Scientist: The target is a DUF7041 domain-containing protein from Pleocyemata, possibly just one domain: METPASYSTPFTLGRALSAAVTQVQLPPFSTIDTPTWFRQAEAQFRLKRVTNATTRADHVLSAIPDEIFPRISEWLECKGDDAIEYADLKAYLLQRFTPLPVA

The starting minibinder is: SNLTPKERKLRVFKLKVLARVAKYIALEFQKANPKYVPETERLEILKKAIKNANEEELLNIIKEFKEILEEFKKLAQ

A model of the two together, with the target as the first chain:
Amino acid sequence: METPASYSTPFTLGRALSAAVTQVQLPPFSTIDTPTWFRQAEAQFRLKRVTNATTRADHVLSAIPDEIFPRISEWLECKGDDAIEYADLKAYLLQRFTPLPVA
Amino acid sequence: SNLTPKERKLRVFKLKVLARVAKYIALEFQKANPKYVPETERLEILKKAIKNANEEELLNIIKEFKEILEEFKKLAQ
């Protein structure tokens, strides 16, 4: 049987909706003001009690738009198949997307 | 029309990231609603499909993960 609508879903159980409200909500990664984006992301991590470094990194990676994601591919290749740590990812993205002063 | 090996690897990597995030979100849903099992099973089936997926299957899997994540984002508003 069944479509999700016909048994326990789609997401109509009140407790499921309440749990979803407590999830980390990151706006799409911003290349315009990356430091502010990270301040907002870290506020969400604190509010939702996300402390694990690889979990934080995964949330950041998932927030990177498809058109930007290929631009970090060489760095991702250097990290290999292992889980990426948040501090390393944050440092890279800040360096990669912070504009240099014009001389 | 077809992905280079580098492009395929990048899509697989992003899909693995999306699968981990979707699983995290589904488990948080399940804590609040113990009967919330079907979505975690769907995510596990999709994760297993990644390993041997061809180009068209990868694109479909990516679309499904994005749809699941968008549904969770709407519920969290």

Where do they meet?

Colleague: All structures and binding effects here are computed, not measured. The binder's first helix runs from a largely hydrophobic target patch around Leu61, Phe69 and Leu76, past Asp58, towards Gln23. Binder Lys14 and Arg20 form salt bridges with target Asp66 and Asp58, respectively.

Scientist: If we make Leu10→Tyr/Val17→Asn in the binder, do we lose affinity?

Colleague: Yes, predicted affinity falls sharply. Leu10 rests against target Phe69, Pro70 and Ser73, and Val17 against Asp58, Leu61 and Ser62. The mutant has no reliable pose; tyrosine may be too bulky, or asparagine too polar.

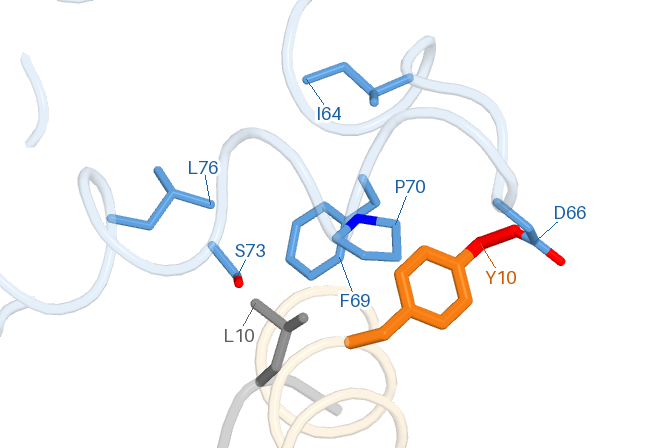
Leu10→Tyr near target Phe69, Pro70 and Ser73, with the old side chain gray, the new orange and target residues blue. Throughout, dashed lines are the polar contacts of just the one model drawn; the text goes by what most predictions agree on, which may be fewer bonds.

Scientist: How would you characterise Glu28→Gln/Phe29→Lys/Gln77→Leu?

Colleague: Predicted binding is impaired. Glu28 touches target Gln23, Phe29 covers target Ala16, Ala19 and Ala20, and Gln77 has no steady partner. Lysine may suit those nonpolar alanines poorly, though the mutant's placement is uncertain.

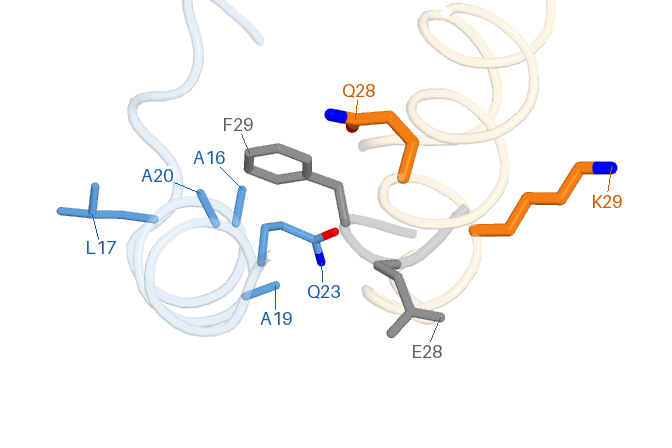
Phe29→Lys/Glu28→Gln overlaid on the earlier pose, near target Ala16, Ala19, Ala20 and Gln23.

Scientist: Would Lys9→Leu/Val17→Ile/Glu39→Gln/Leu75→Ala be preferred over the parent sequence?

Colleague: No, the parent is predicted to bind far better. Lys9 has no stable contact, but Glu39 and Leu75 meet target Phe11 and Leu17. Isoleucine might crowd Val17's seat beside target Leu61, or alanine give up packing; without a dependable pose, neither explanation is secure.

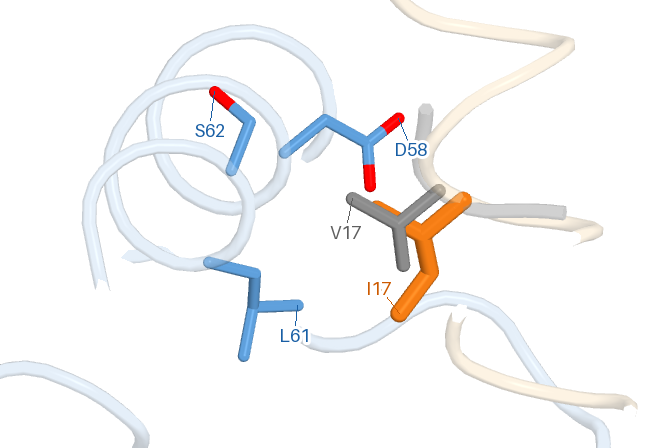
Val17→Ile overlaid on the earlier pose, near target Asp58, Leu61 and Ser62.

Scientist: Rank Arg20→Gln/Lys66→Leu/Leu75→Trp against the parent sequence.

Colleague: The parent is stronger in the predictions. Neutral replacements cannot keep the salt bridges from Arg20 and Lys66 to target Asp58 and Asp66, and tryptophan adds bulk where Leu75 meets target Leu17. Any of these could matter, and the new contacts are unresolved.

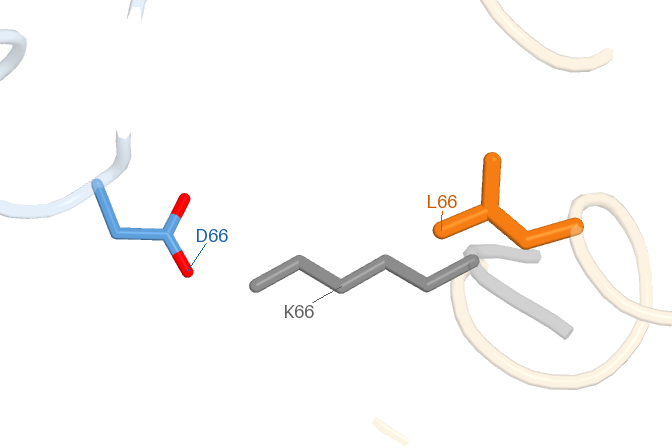
Lys66→Leu overlaid on the earlier pose, beside target Asp66.

Scientist: Does Val12→Ile/Phe13→Arg/Glu28→Gly/Ala32→Glu cost affinity?

Colleague: No, we gain predicted affinity, and this becomes the parent sequence. Phe13 nestles among target Leu61, Phe69, Leu76 and Ile84. Arginine keeps the Leu76 packing and hydrogen-bonds to the target backbone at Leu76 and Gly80, a good use of its long stem and polar tip.

Gly28 gives up target Gln23, while positions 12 and 32 make no steady contact before or after. As the pose shifts, binder Tyr24 trades packing on target His59 for packing and a hydrogen bond with Asp58. No single substitution can take the credit.

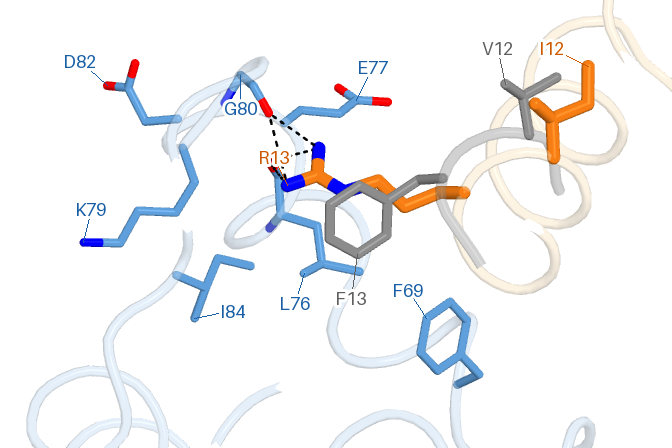
Phe13→Arg/Val12→Ile near target Phe69, Leu76, Gly80 and Ile84.

Scientist: What is the binding outcome of Arg13→Lys/Tyr36→Trp/Leu75→Met?

Colleague: Predicted binding is essentially unchanged, so the parent stays. Lys13 retains packing against target Leu76 and the bond to Gly80, suggesting the lost Leu76 hydrogen bond is dispensable. Positions 36 and 75 lack steady contacts in both designs.

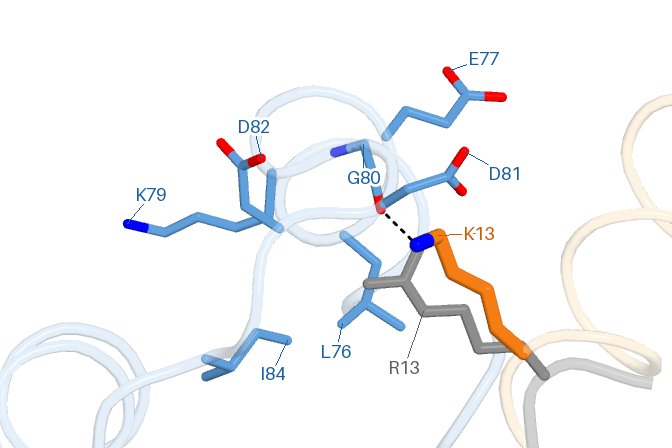
Arg13→Lys near target Leu76 and Gly80.

Scientist: Would Lys14→Leu/Val17→Leu/Tyr24→Gln/Arg42→Ile engage the target better?

Colleague: No, predictions strongly favor the parent. Besides its salt bridge, Lys14 bonds to the backbone of target Ile64, and leucine can do neither. Val17's fit against target Leu61 and Tyr24's bond to Asp58 may also suffer, while Arg42 has no regular partner. No trustworthy pose emerges.

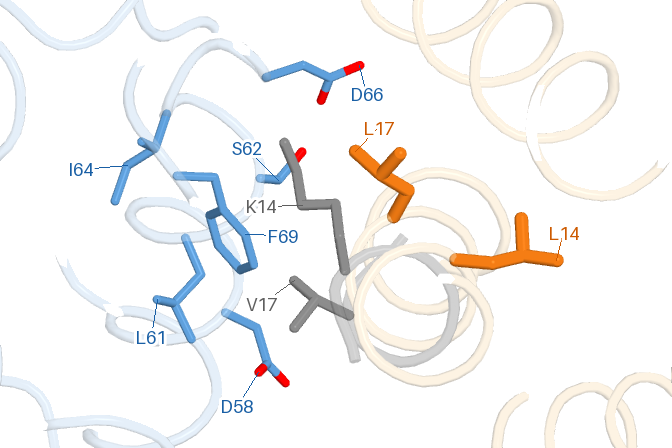
Lys14→Leu/Val17→Leu overlaid on the earlier pose, near target Leu61, Ile64 and Asp66.

Scientist: Which binds more strongly, Leu10→Gln/Leu18→Ile/Tyr24→Ala or the parent sequence?

Colleague: The parent, as modelled. The mutant sits differently: Gln10 hydrogen-bonds to target Ser73 but loses Phe69, and residue 18 moves from target Ser62 to Pro10 and Gly14. Ala24 only grazes target Thr55 and loses Asp58. The new bond apparently cannot repay those losses.

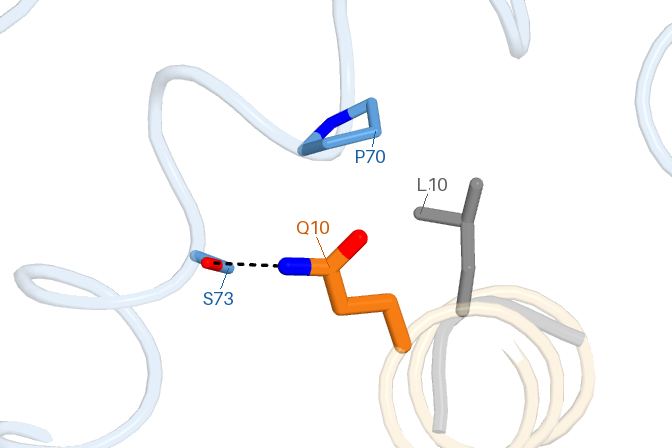
Leu10→Gln near target Pro70 and Ser73, with the old binder overlaid on the new pose.

Scientist: If we make Lys6→Arg/Phe72→Met, do we lose affinity?

Colleague: No, predicted affinity is about the same, and the parent stays. Lys6 merely brushes target Glu77, whereas arginine forms a salt bridge there and a hydrogen bond to Ser73. Neither residue at 72 makes steady contact. Perhaps the added polar bonds just offset lost interactions with water.

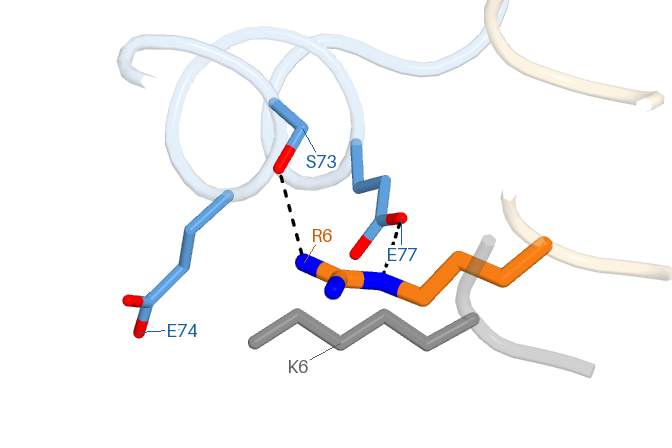
Lys6→Arg near target Ser73, Glu74 and Glu77.

Scientist: Characterise the outcome of Arg13→Phe/Ile25→Thr/Glu39→Ile.

Colleague: Computed binding is greatly impaired. Phenylalanine cannot make Arg13's bonds to the target backbone, and threonine shortens the side chain touching target Gln23. Glu39 has no steady contact in this parent. The mutant cannot be placed reliably, leaving the cause open.

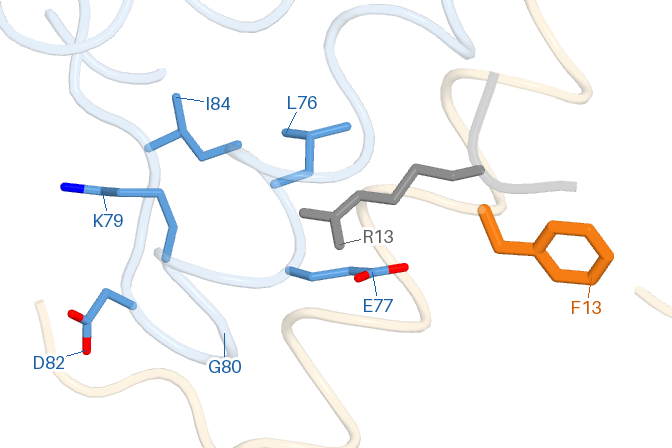
Arg13→Phe near target Leu76, Gly80 and Ile84.

Scientist: Would Lys31→Glu/Asn33→His be preferred over the parent sequence?

Colleague: Yes, it is predicted to bind far better and becomes the parent. These positions, at the end of the first helix and in the following loop, make no steady target contact before or after. The pose shifts, possibly through altered charge or helix-end geometry, but the contacts don't explain the gain.

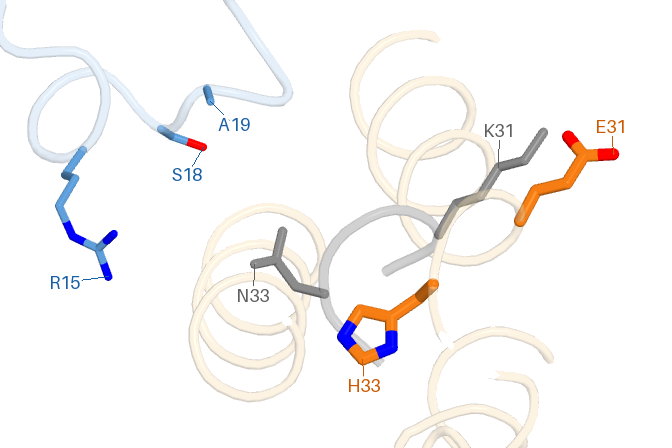
Lys31→Glu/Asn33→His with target Arg15, Ser18 and Ala19.

Scientist: How does Arg13→Phe/Arg20→Gln/Tyr24→Phe/Ile25→Asn rank against that parent?

Colleague: The parent is predicted to be much stronger. The substitutions remove Arg13's hydrogen-bonding tip and both polar links to target Asp58, through Arg20's charge and Tyr24's hydroxyl. Ile25 only skims target Thr22 and Gln23. The polar losses plausibly add up, though no clear binding mode emerges.

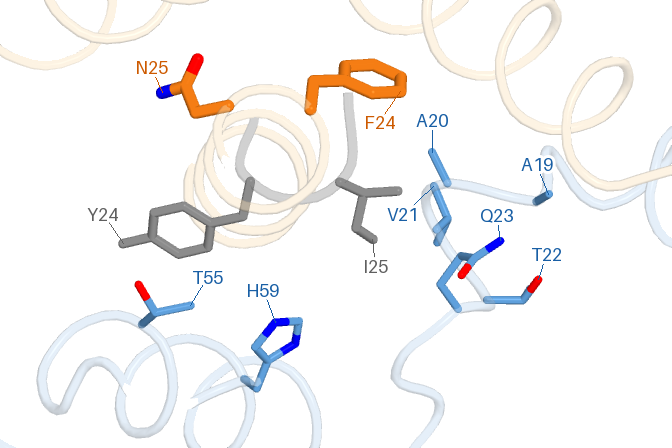
Tyr24→Phe/Ile25→Asn overlaid on the earlier pose, near target Gln23, Thr55 and His59.

Scientist: Do we lose affinity with Arg13→Glu/Lys14→Val/Leu69→Pro?

Colleague: Yes, a large drop is predicted. Glutamate cannot donate Arg13's hydrogen bonds, and valine cannot replace Lys14's links to target Ile64 and Asp66. Leu69 has no steady target contact, but proline could disrupt the binder's third helix. The resulting pose is uncertain.

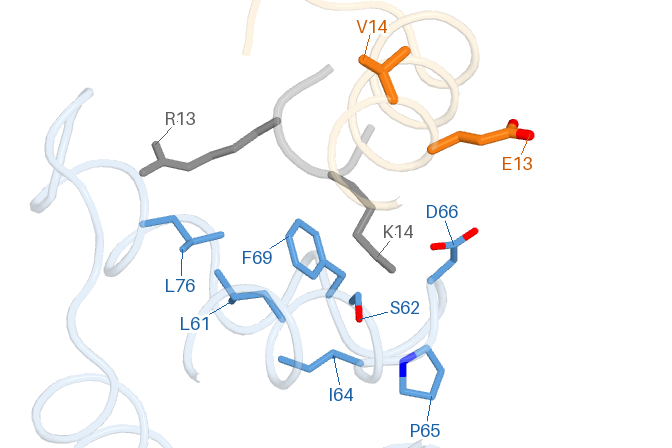
Arg13→Glu/Lys14→Val overlaid on the earlier pose, near target Ile64, Asp66 and Leu76.

Scientist: What happens to binding with Leu10→Asp/Arg13→Lys/Pro38→Lys?

Colleague: It is severely impaired in the prediction, with no convincing pose. Lys13 is tolerated in an earlier mutant and Pro38 has no steady partner, so suspicion falls on Asp10, which would put a charge against target Phe69 and Pro70.

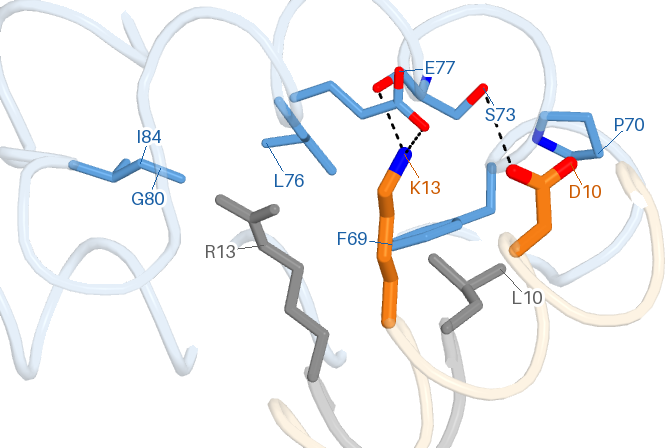
Arg13→Lys/Leu10→Asp near target Phe69, Pro70, Leu76 and Gly80.

Scientist: Is Arg13→Phe/Asn60→Asp/Leu75→Ala preferable to the parent sequence?

Colleague: No, their predicted binding is similar, and the parent stays. Phe13 exchanges the backbone hydrogen bonds for packing among target Leu61, Phe69, Leu76 and Ile84; positions 60 and 75 remain without steady contacts. Either chemistry seems workable at 13, so the earlier losses involving Arg13→Phe may owe more to the accompanying substitutions.

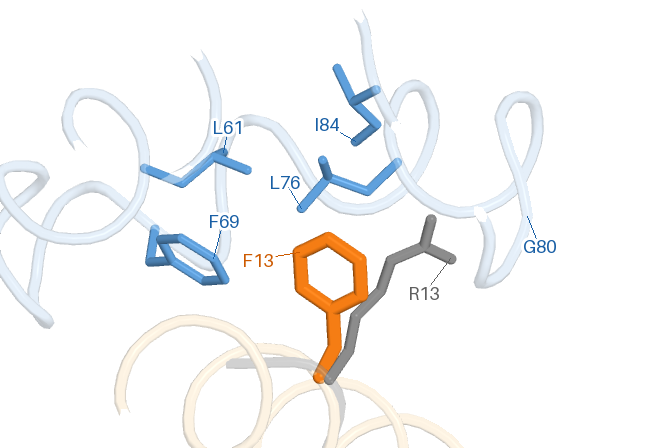
Arg13→Phe near target Leu61, Phe69, Leu76 and Ile84, with the old binder overlaid on the new pose.

Scientist: Rank Lys23→Tyr/Ile25→Asn/Val37→Ile against the parent sequence.

Colleague: The mutant is predicted to be stronger and is carried forward. In a shifted pose, Asn25 settles against target Gln23, which Ile25 only grazes. Positions 23 and 37 of the binder have no steady contact either way. An amide may suit that polar neighbor, but its contribution isn't isolated.

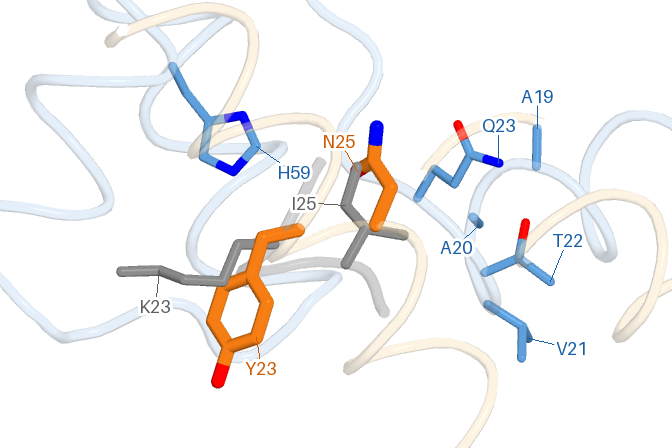
Ile25→Asn/Lys23→Tyr near target Thr22, Gln23 and His59.

Scientist: If we make Leu10→Gln/Phe29→Asp/Lys73→Ala, does affinity fall?

Colleague: Yes, computed affinity falls steeply. Gln10 again bonds to target Ser73 while losing Phe69. Asp29 drops a faint contact with target Thr22, and binder position 73 stays unengaged. The shifted pose brings binder Val21, Leu69 and Phe72 against target Ser62, Gln23 and Ala16, respectively, apparently without compensating. Lost hydrophobic packing at 10 is a plausible contributor.

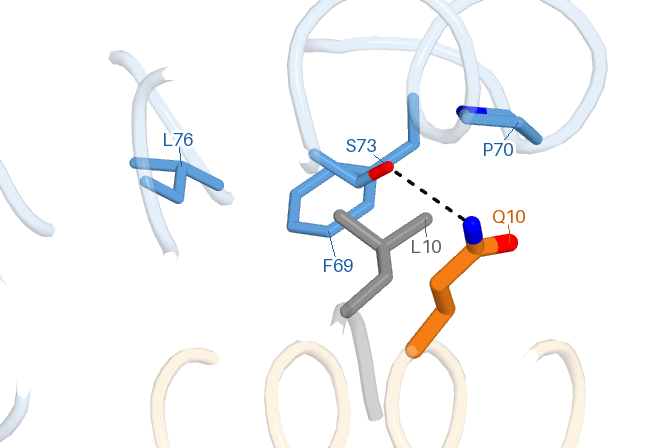
Leu10→Gln near target Phe69, Pro70 and Ser73.

Scientist: How would you characterise Lys6→Glu/Lys14→Leu?

Colleague: Predicted binding is impaired. With the pose shifted, Leu14 keeps target Phe69 and reaches Phe11, but forfeits the Asp66 salt bridge and Ile64 hydrogen bond. Glu6, like lysine, lightly touches target Glu77, now placing like charges together. Either substitution could contribute.

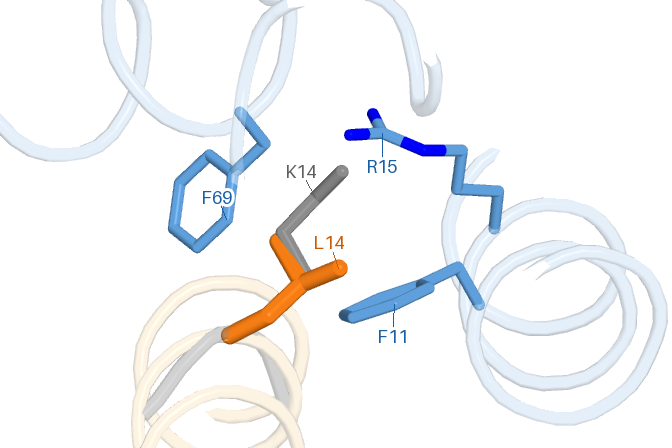
Lys14→Leu near target Phe11, Arg15 and Phe69, with the old binder overlaid on the new pose.

Scientist: Which design comes out best overall?

Colleague: The one carrying Val12→Ile/Phe13→Arg/Glu28→Gly/Ala32→Glu, then Lys31→Glu/Asn33→His, then Lys23→Tyr/Ile25→Asn/Val37→Ile. It is predicted to bind far better than the start, with a confidently modelled interface.

Its sequence is: SNLTPKERKLRIRKLKVLARVAYYNALGFQEEHPKYIPETERLEILKKAIKNANEEELLNIIKEFKEILEEFKKLAQ

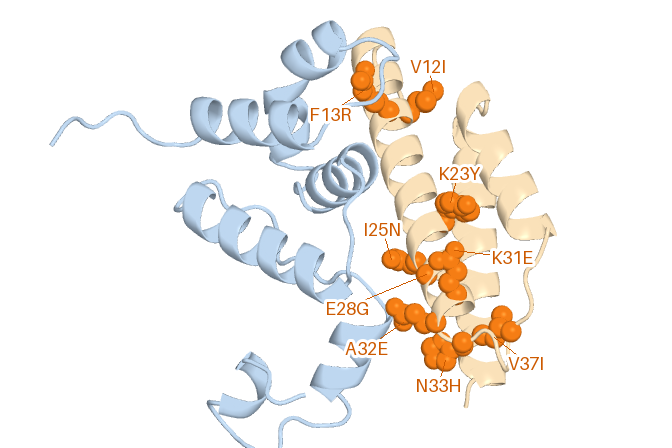
The final complex, with the target pale blue, the binder pale orange and side chains differing from the start as orange spheres.

Scientist: What does this target want from a binder?

Colleague: The predictions favor one helix combining nonpolar packing with polar anchors. Binder Leu10 covers target Phe69 and Pro70, while Val17, Leu18 and Val21 line the target helix from Asp58 to Ser62. Lys14 supplies a positive charge for target Asp66 and a donor for the Ile64 backbone; Arg20 and Tyr24 hold target Asp58.

Position 13 accepts a long hydrogen-bond donor, arginine or lysine, or a packing phenylalanine. At the edge, Asn25 and Glu32 meet target Gln23 and Thr22, and the binder's Glu31/His33 pair is favored despite lacking steady contacts.

The predictions argue against polar or bulky replacements for Leu10 and Val17, against removing the charges at 14 and 20, and against replacing Tyr24. Those warnings all come from combined substitutions, so each position's share remains an inference.